Biochemist: A leucine on a helix of MoaD, the molybdenum cofactor biosynthesis protein from Leptolinea, sits at the heart of this site. Our binder is a nanobody, numbered sequentially along its chain.

The target sequence is MVNINLHAVFSVETGVKKFRLDIPEGTPAGKAILQIVALYPALRKYWITEDNGLSEHVFVVLNGKDIYTYPEGLQTLLTAEDTLDFFSPLAGG

The starting nanobody is EVQLAESGGGLVEPGGSLRLSCAASGRTISDLKLGWGRQAPGKQRELVATILPNGVTAYVDSVKGRFTISRDNAKNTVYLQMNSLKPEDTAVYYCNAAPPGGDQRTGGSWGQGTQVTVSS

Predicted complex (target, then binder):
């Protein structure tokens, strides 16, 4: 399982701060993000652009590091016990 | 419109197990997002487990490793296996169904509920 932490406005909009996502080992982080949006559709307006890309208004942190510091970015493969944190540096009310 | 009927609740000792069942009627569940919520006395109903049509599952942290959601599309039924039950799991448990793009908390269909009581 992968550990998911939603911060700030993302936890407010979904009503959940922390949850476990049971997905196949080796799932790319980008695909996991789409599964999270399928679970919590309120996140789509914050995370997903009209072109089905990742919004600039969400920081995706894998095991304490910005996902884009990994060579494969959103194609980085997830393993059991990985942690994804989702931050909103520009969250406004 | 989907209609949902929960069963399998009851009184159980701490550390015990229960399996909840939810029979769906009115439509098939194969393309639905399914889940289980619970409402403890004096609290708001919270989703504790969700399963997508593609089989992906998610659980709130408070039930991690203890609860397992599953679906049997051929029987039009969703299950919740609850192990290592604690007194704080005492609640009415509700089955939930929603379209894949729908919000289960605000837009889903809920059953009538089944009482689970964990007490020594």
């Amino acid at each position: 399982m992968v550990n998911i932490n939603l911060h700030a406005v993302f936890s407010v909009e979904t009503g959940v701060k922390k949850f476990r996502l049971d997905i196949p080992e080796g799932t790319p982080a980008g695909k996991a993000i789409l599964q999270i949006v399928a679970l919590y559709p309120a996140l789509r307006k914050y995370w997903i652009t009209e072109d089905n890309g990742l919004s600039e208004h969400v920081f995706v942190v894998l095991n304490g590091k910005d996902i884009y510091t990994y060579p494969e970015g959103l194609q980085t493969l997830l393993t059991a016990e990985d942690t994804l944190d989702f931050f909103s540096p520009l969250a406004g009310g | 419109e989907v209609q949902l009927a929960e069963s399998g609740g009851g009184l159980v000792e701490p550390g015990g197990s229960l399996r909840l069942s939810c029979a769906a009627s009115g439509r098939t569940i194969s393309d639905l997002k399914l889940g289980w919520g619970r409402q403890a006395p004096g609290k708001q109903r919270e989703l504790v487990a969700t399963i997508l049509p593609n089989g992906v599952t998610a659980y709130v942290d408070s039930v991690k490793g203890r609860f397992t959601i599953s679906r049997d599309n051929a029987k039009n039924t969703v299950y919740l296996q609850m192990n290592s039950l604690k007194p704080e799991d005492t609640a009415v448990y509700y089955c939930n169904a929603a379209p894949p793009g729908g919000d289960q908390r605000t837009g889903g269909s809920w059953g009538q509920g089944t009482q689970v009581t964990v007490s020594s």

How do they meet?

Structural biologist: The nanobody's CDR2 lies along the target's strand from Lys18 to Asp22 and against the helix carrying that leucine, Leu39. From CDR3, Arg105 hydrogen-bonds to the backbone of the target's Glu13 and Thr14. All structures and binding effects here come from calculation rather than experiment.

Biochemist: What happens with threonine in place of the nanobody's Tyr59, in CDR2?

Structural biologist: It is computed to be strongly favorable, and this mutant becomes the working design. Threonine gives up the ring's contact with the target's Met1 but keeps the backbone hydrogen bond to Arg20. Its branched side chain suits strand geometry, which may help that pairing.

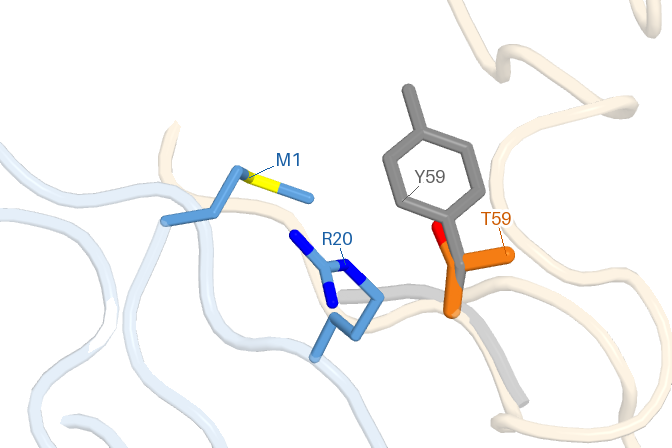
Threonine in place of Tyr59 near the target's Met1 and Arg20, with the old side chain gray, the new one orange and target residues blue. Throughout, dashed lines are the polar contacts of just the one model drawn; the text counts only contacts that most of the models share.

Biochemist: And phenylalanine in place of the neighboring Ala58?

Structural biologist: That is computed to be very unfavorable. Alanine nestles against the target's Phe19, Leu39 and Tyr40, while the mutant has no reliable docking. The spot is hydrophobic, but probably too tight for a ring.

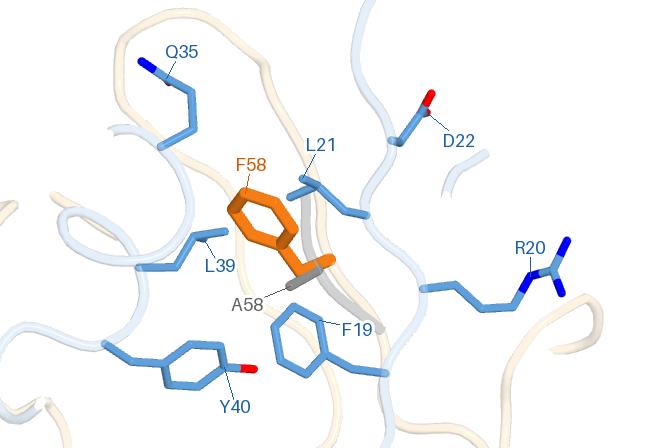
Phenylalanine in place of Ala58, overlaid on the earlier pose near the target's Phe19, Leu39 and Tyr40.

Biochemist: Isoleucine in place of Val56, also in CDR2?

Structural biologist: The effect is computed to be neutral, so valine stays. Both branched hydrophobic side chains rest on the target's Ile23 and Gln35, and the extra carbon finds no new partner.

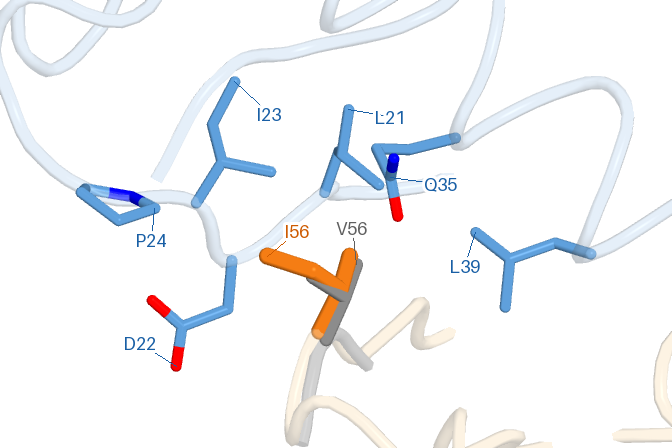
Isoleucine in place of Val56, near the target's Ile23 and Gln35.

Biochemist: What about serine in place of Thr57?

Structural biologist: Serine is computed to be favorable and joins the working design. The backbone hydrogen bond to the target's Asp22 persists. The nanobody's Leu52 gains contact with Gln35 while its Ala58 loses Leu39, suggesting that the loop settles differently, though this doesn't clearly explain the gain.

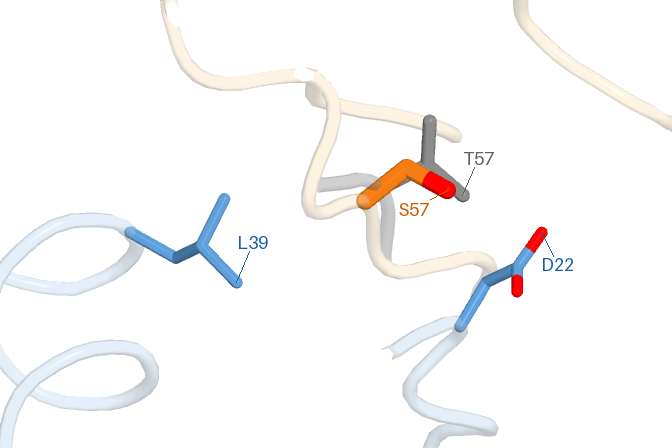
Serine in place of Thr57, with the target's Asp22 and Leu39.

Biochemist: Take two CDR2 substitutions together: aspartate in place of Thr50 and asparagine in place of Leu52.

Structural biologist: The pair is computed to be highly unfavorable, with no dependable binding mode. Both original residues touch the target's Leu39, and Leu52 also covers Gln35 and Ala38. Burying polar groups there is probably costly, but the two effects can't be separated.

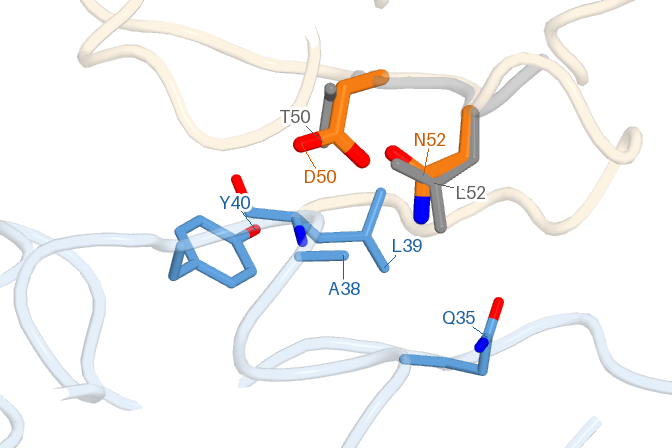
Aspartate in place of Thr50 and asparagine in place of Leu52, overlaid on the earlier pose near the target's Ala38 and Leu39.

Biochemist: Lysine in place of Val56, with tyrosine in place of Arg105?

Structural biologist: Together they are computed to be very unfavorable, and the complex becomes uncertain. Lysine would put a charge beside the target's Ile23, while tyrosine removes the guanidinium group suited to bonding with the backbone of Glu13 and Thr14. Either could be responsible.

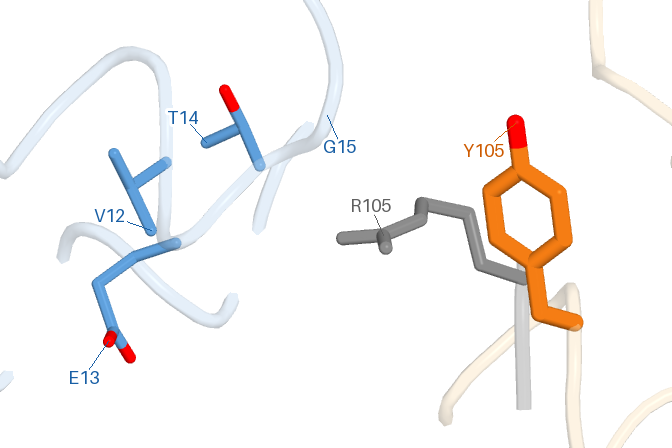
Tyrosine in place of Arg105, overlaid on the earlier pose near the target's Glu13 and Thr14.

Biochemist: How about valine in place of Thr50 and phenylalanine in place of Ser57?

Structural biologist: This mutant is computed to be unfavorable. Valine still touches the target's Leu39, and phenylalanine keeps the backbone bond to Asp22 while leaning on that residue. The nanobody's Ala58 loses contact with Tyr40. A ring may be a poor partner for a carboxylate, though neither substitution appears alone.

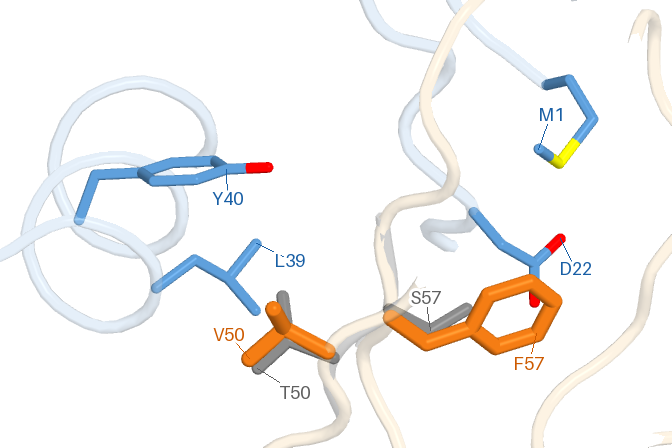
Valine in place of Thr50 and phenylalanine in place of Ser57, near the target's Asp22, Leu39 and Tyr40.

Biochemist: Leucine in place of Ala58, plus leucine in place of Gly101 in CDR3?

Structural biologist: The combination is computed to be strongly unfavorable and can't be placed with confidence. Gly101 only grazes the target's Pro41, whereas Ala58 sits against Phe19 and Tyr40. Crowding at 58 is plausible, but losing glycine's flexibility could also matter.

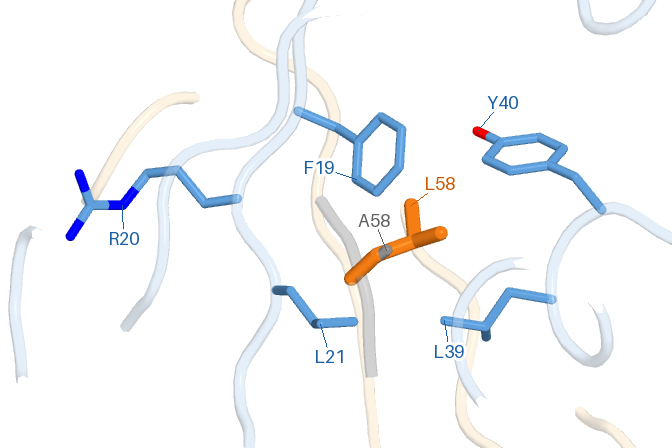
Leucine in place of Ala58, near the target's Phe19, Leu39 and Tyr40.

Biochemist: Tyrosine in place of Thr50, with glutamate in place of Asp103 in CDR3?

Structural biologist: These are computed to be very unfavorable, leaving no trustworthy arrangement. Asp103 merely skims the target's Pro41 and Ala42, and glutamate keeps its charge. I suspect the large ring beside Leu39, though the pair can't establish that.

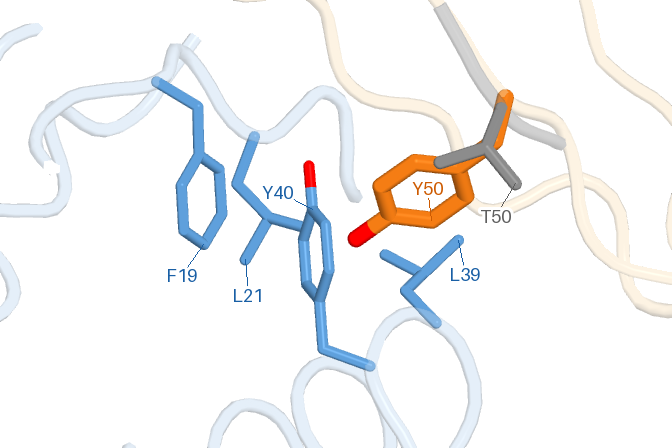
Tyrosine in place of Thr50, overlaid on the earlier pose near the target's Phe19, Leu39 and Tyr40.

Biochemist: And asparagine in place of both Ser57 and CDR3's Gly102?

Structural biologist: That mutant is computed to be favorable, and both substitutions enter the working design. Asn57 keeps the backbone bond to the target's Asp22 and adds packing and another hydrogen bond to it. Residue 102 still only brushes Pro41, so Asn57 is the likelier contributor, though it isn't isolated. The gain comes despite the nanobody's Lys64 approaching the similarly charged Arg20 of the target.

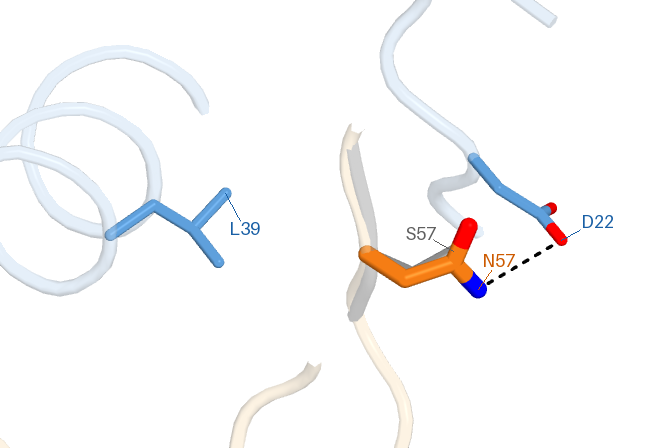
Asparagine in place of Ser57, with the target's Asp22 and Leu39.

Biochemist: What does histidine do in place of Val56?

Structural biologist: It is computed to be highly unfavorable. Valine's fit against the target's Ile23 and Gln35 gives way to an uncertain complex, perhaps because a polar ring has the wrong shape and chemistry there.

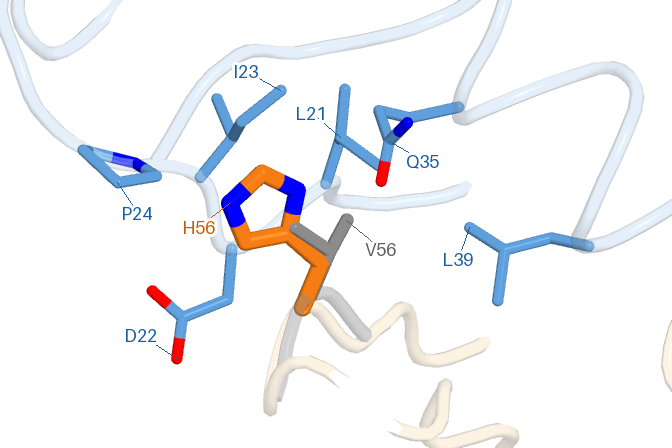
Histidine in place of Val56, overlaid on the earlier pose near the target's Ile23 and Gln35.

Biochemist: Tryptophan in place of Thr50?

Structural biologist: Tryptophan is computed to be strongly unfavorable, with no convincing docking. This single substitution supports the idea that the space threonine fills beside the target's Leu39 is small.

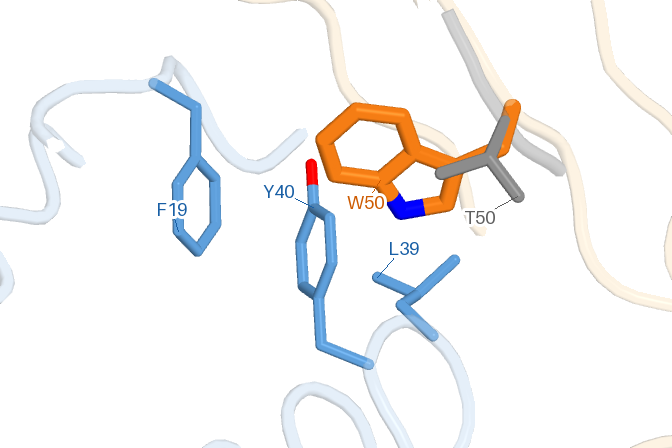
Tryptophan in place of Thr50, overlaid on the earlier pose near the target's Phe19, Leu39 and Tyr40.

Biochemist: Glutamate in place of Leu52?

Structural biologist: It too is computed to be very unfavorable, and no reliable pose emerges. Leucine covers the target's Gln35, Ala38 and Leu39, where a carboxylate would presumably shed water without finding a positive partner.

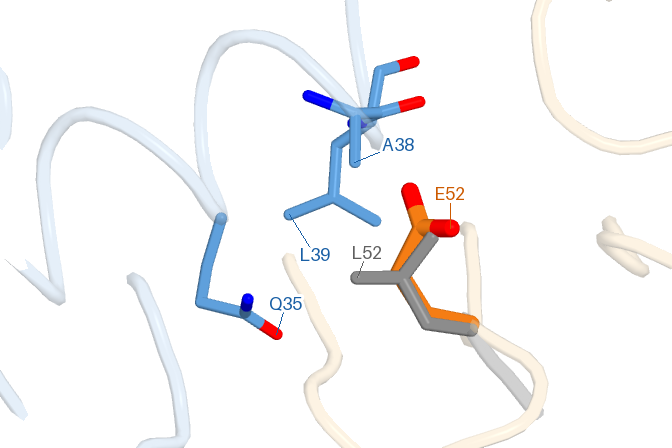
Glutamate in place of Leu52, overlaid on the earlier pose near the target's Gln35, Ala38 and Leu39.

Biochemist: Serine in place of Val56?

Structural biologist: The change is computed to be unfavorable. Serine still touches the target's Gln35 and gains a hydrogen bond to it, but loses Ile23. The nanobody's Lys64 also moves clear of Arg20. Apparently neither makes up for the lost hydrophobic contact.

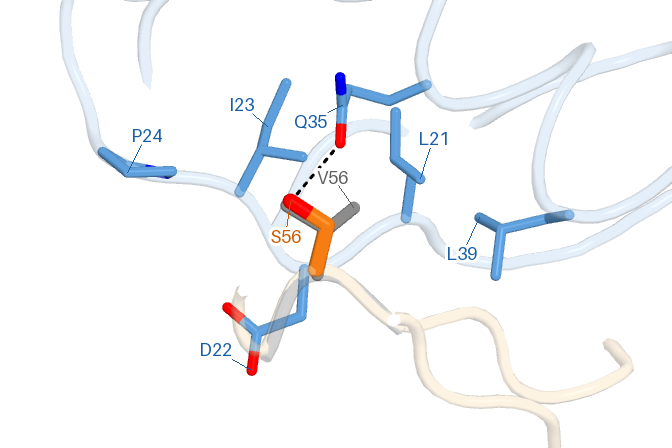
Serine in place of Val56, near the target's Ile23 and Gln35.

Biochemist: Suppose serine in place of Val56 comes with threonine in place of Asn57.

Structural biologist: That is computed to be strongly unfavorable, and the docking becomes unreliable. It fares worse than serine alone, suggesting that Asn57's extra hold on the target's Asp22 matters, at least when the Ile23 contact is missing.

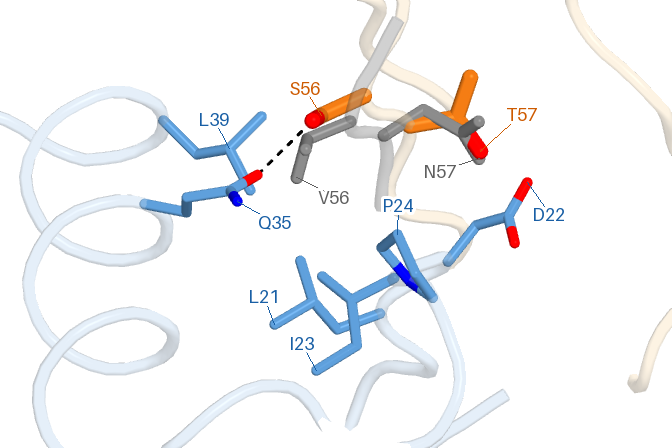
Serine in place of Val56 and threonine in place of Asn57, near the target's Asp22, Ile23 and Gln35.

Biochemist: Glutamine in place of Asn57, with leucine in place of Pro100 in CDR3?

Structural biologist: This pair is computed to be very unfavorable. Glutamine keeps the backbone bond and packing with the target's Asp22 but loses the additional hydrogen bond. The nanobody's Leu52 loses Gln35, and its Ala58 trades Tyr40 for Leu39. Residue 100 stays in only marginal contact with Ala38 and Pro41. Glutamine may be too long, or removing proline may loosen CDR3.

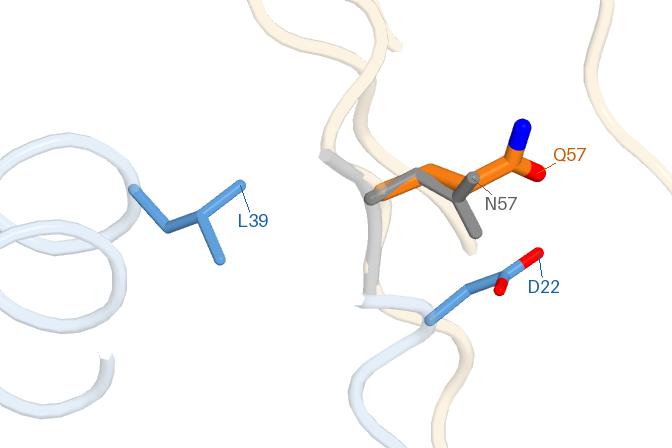
Glutamine in place of Asn57, with the target's Asp22 and Leu39.

Biochemist: And phenylalanine in place of Ala58, now with Asn57 beside it?

Structural biologist: Again it is computed to be highly unfavorable, without a credible pose. The space alanine occupies against the target's Phe19 and Tyr40 seems no roomier.

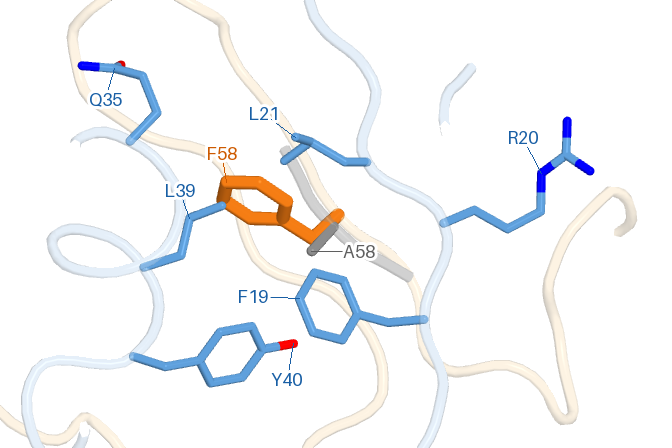
Phenylalanine in place of Ala58, overlaid on the earlier pose near the target's Phe19, Leu39 and Tyr40.

Biochemist: Which design comes out best?

Structural biologist: The one with threonine in place of Tyr59, asparagine in place of Thr57 and asparagine in place of Gly102. Relative to the start it is computed to be strongly favorable, with a confidently predicted interface.

Its sequence is EVQLAESGGGLVEPGGSLRLSCAASGRTISDLKLGWGRQAPGKQRELVATILPNGVNATVDSVKGRFTISRDNAKNTVYLQMNSLKPEDTAVYYCNAAPPGNDQRTGGSWGQGTQVTVSS

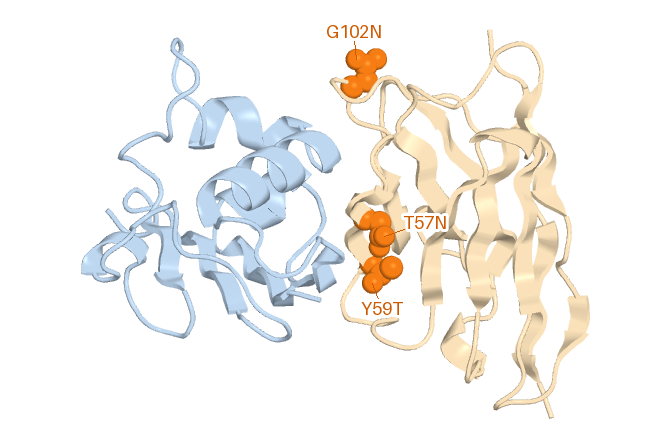
The whole final complex, with the target pale blue, the nanobody pale orange and the side chains that differ from the start as orange spheres.

Biochemist: So what does this target want from a binder?

Structural biologist: The predictions favor a CDR2 that pairs its backbone with the target's strand, through Asn57 to Asp22 and Thr59 to Arg20, with asparagine also offering Asp22 a further hydrogen bond. Against the neighboring hydrophobic surface, they favor small residues at the binder's 50 and 58, leucine at 52, and valine or isoleucine at 56.

Around that core, the nanobody's Lys33 bonds to the backbone of the target's Ala38 and Leu39, Asn54 to Gln35, Asp61 to the backbone of Lys18, and Arg105 to that of Glu13 and Thr14, though none is varied alone. The predictions argue against bulk at 50 or 58, and against polar or charged side chains at 52 or 56, even one that gains a hydrogen bond.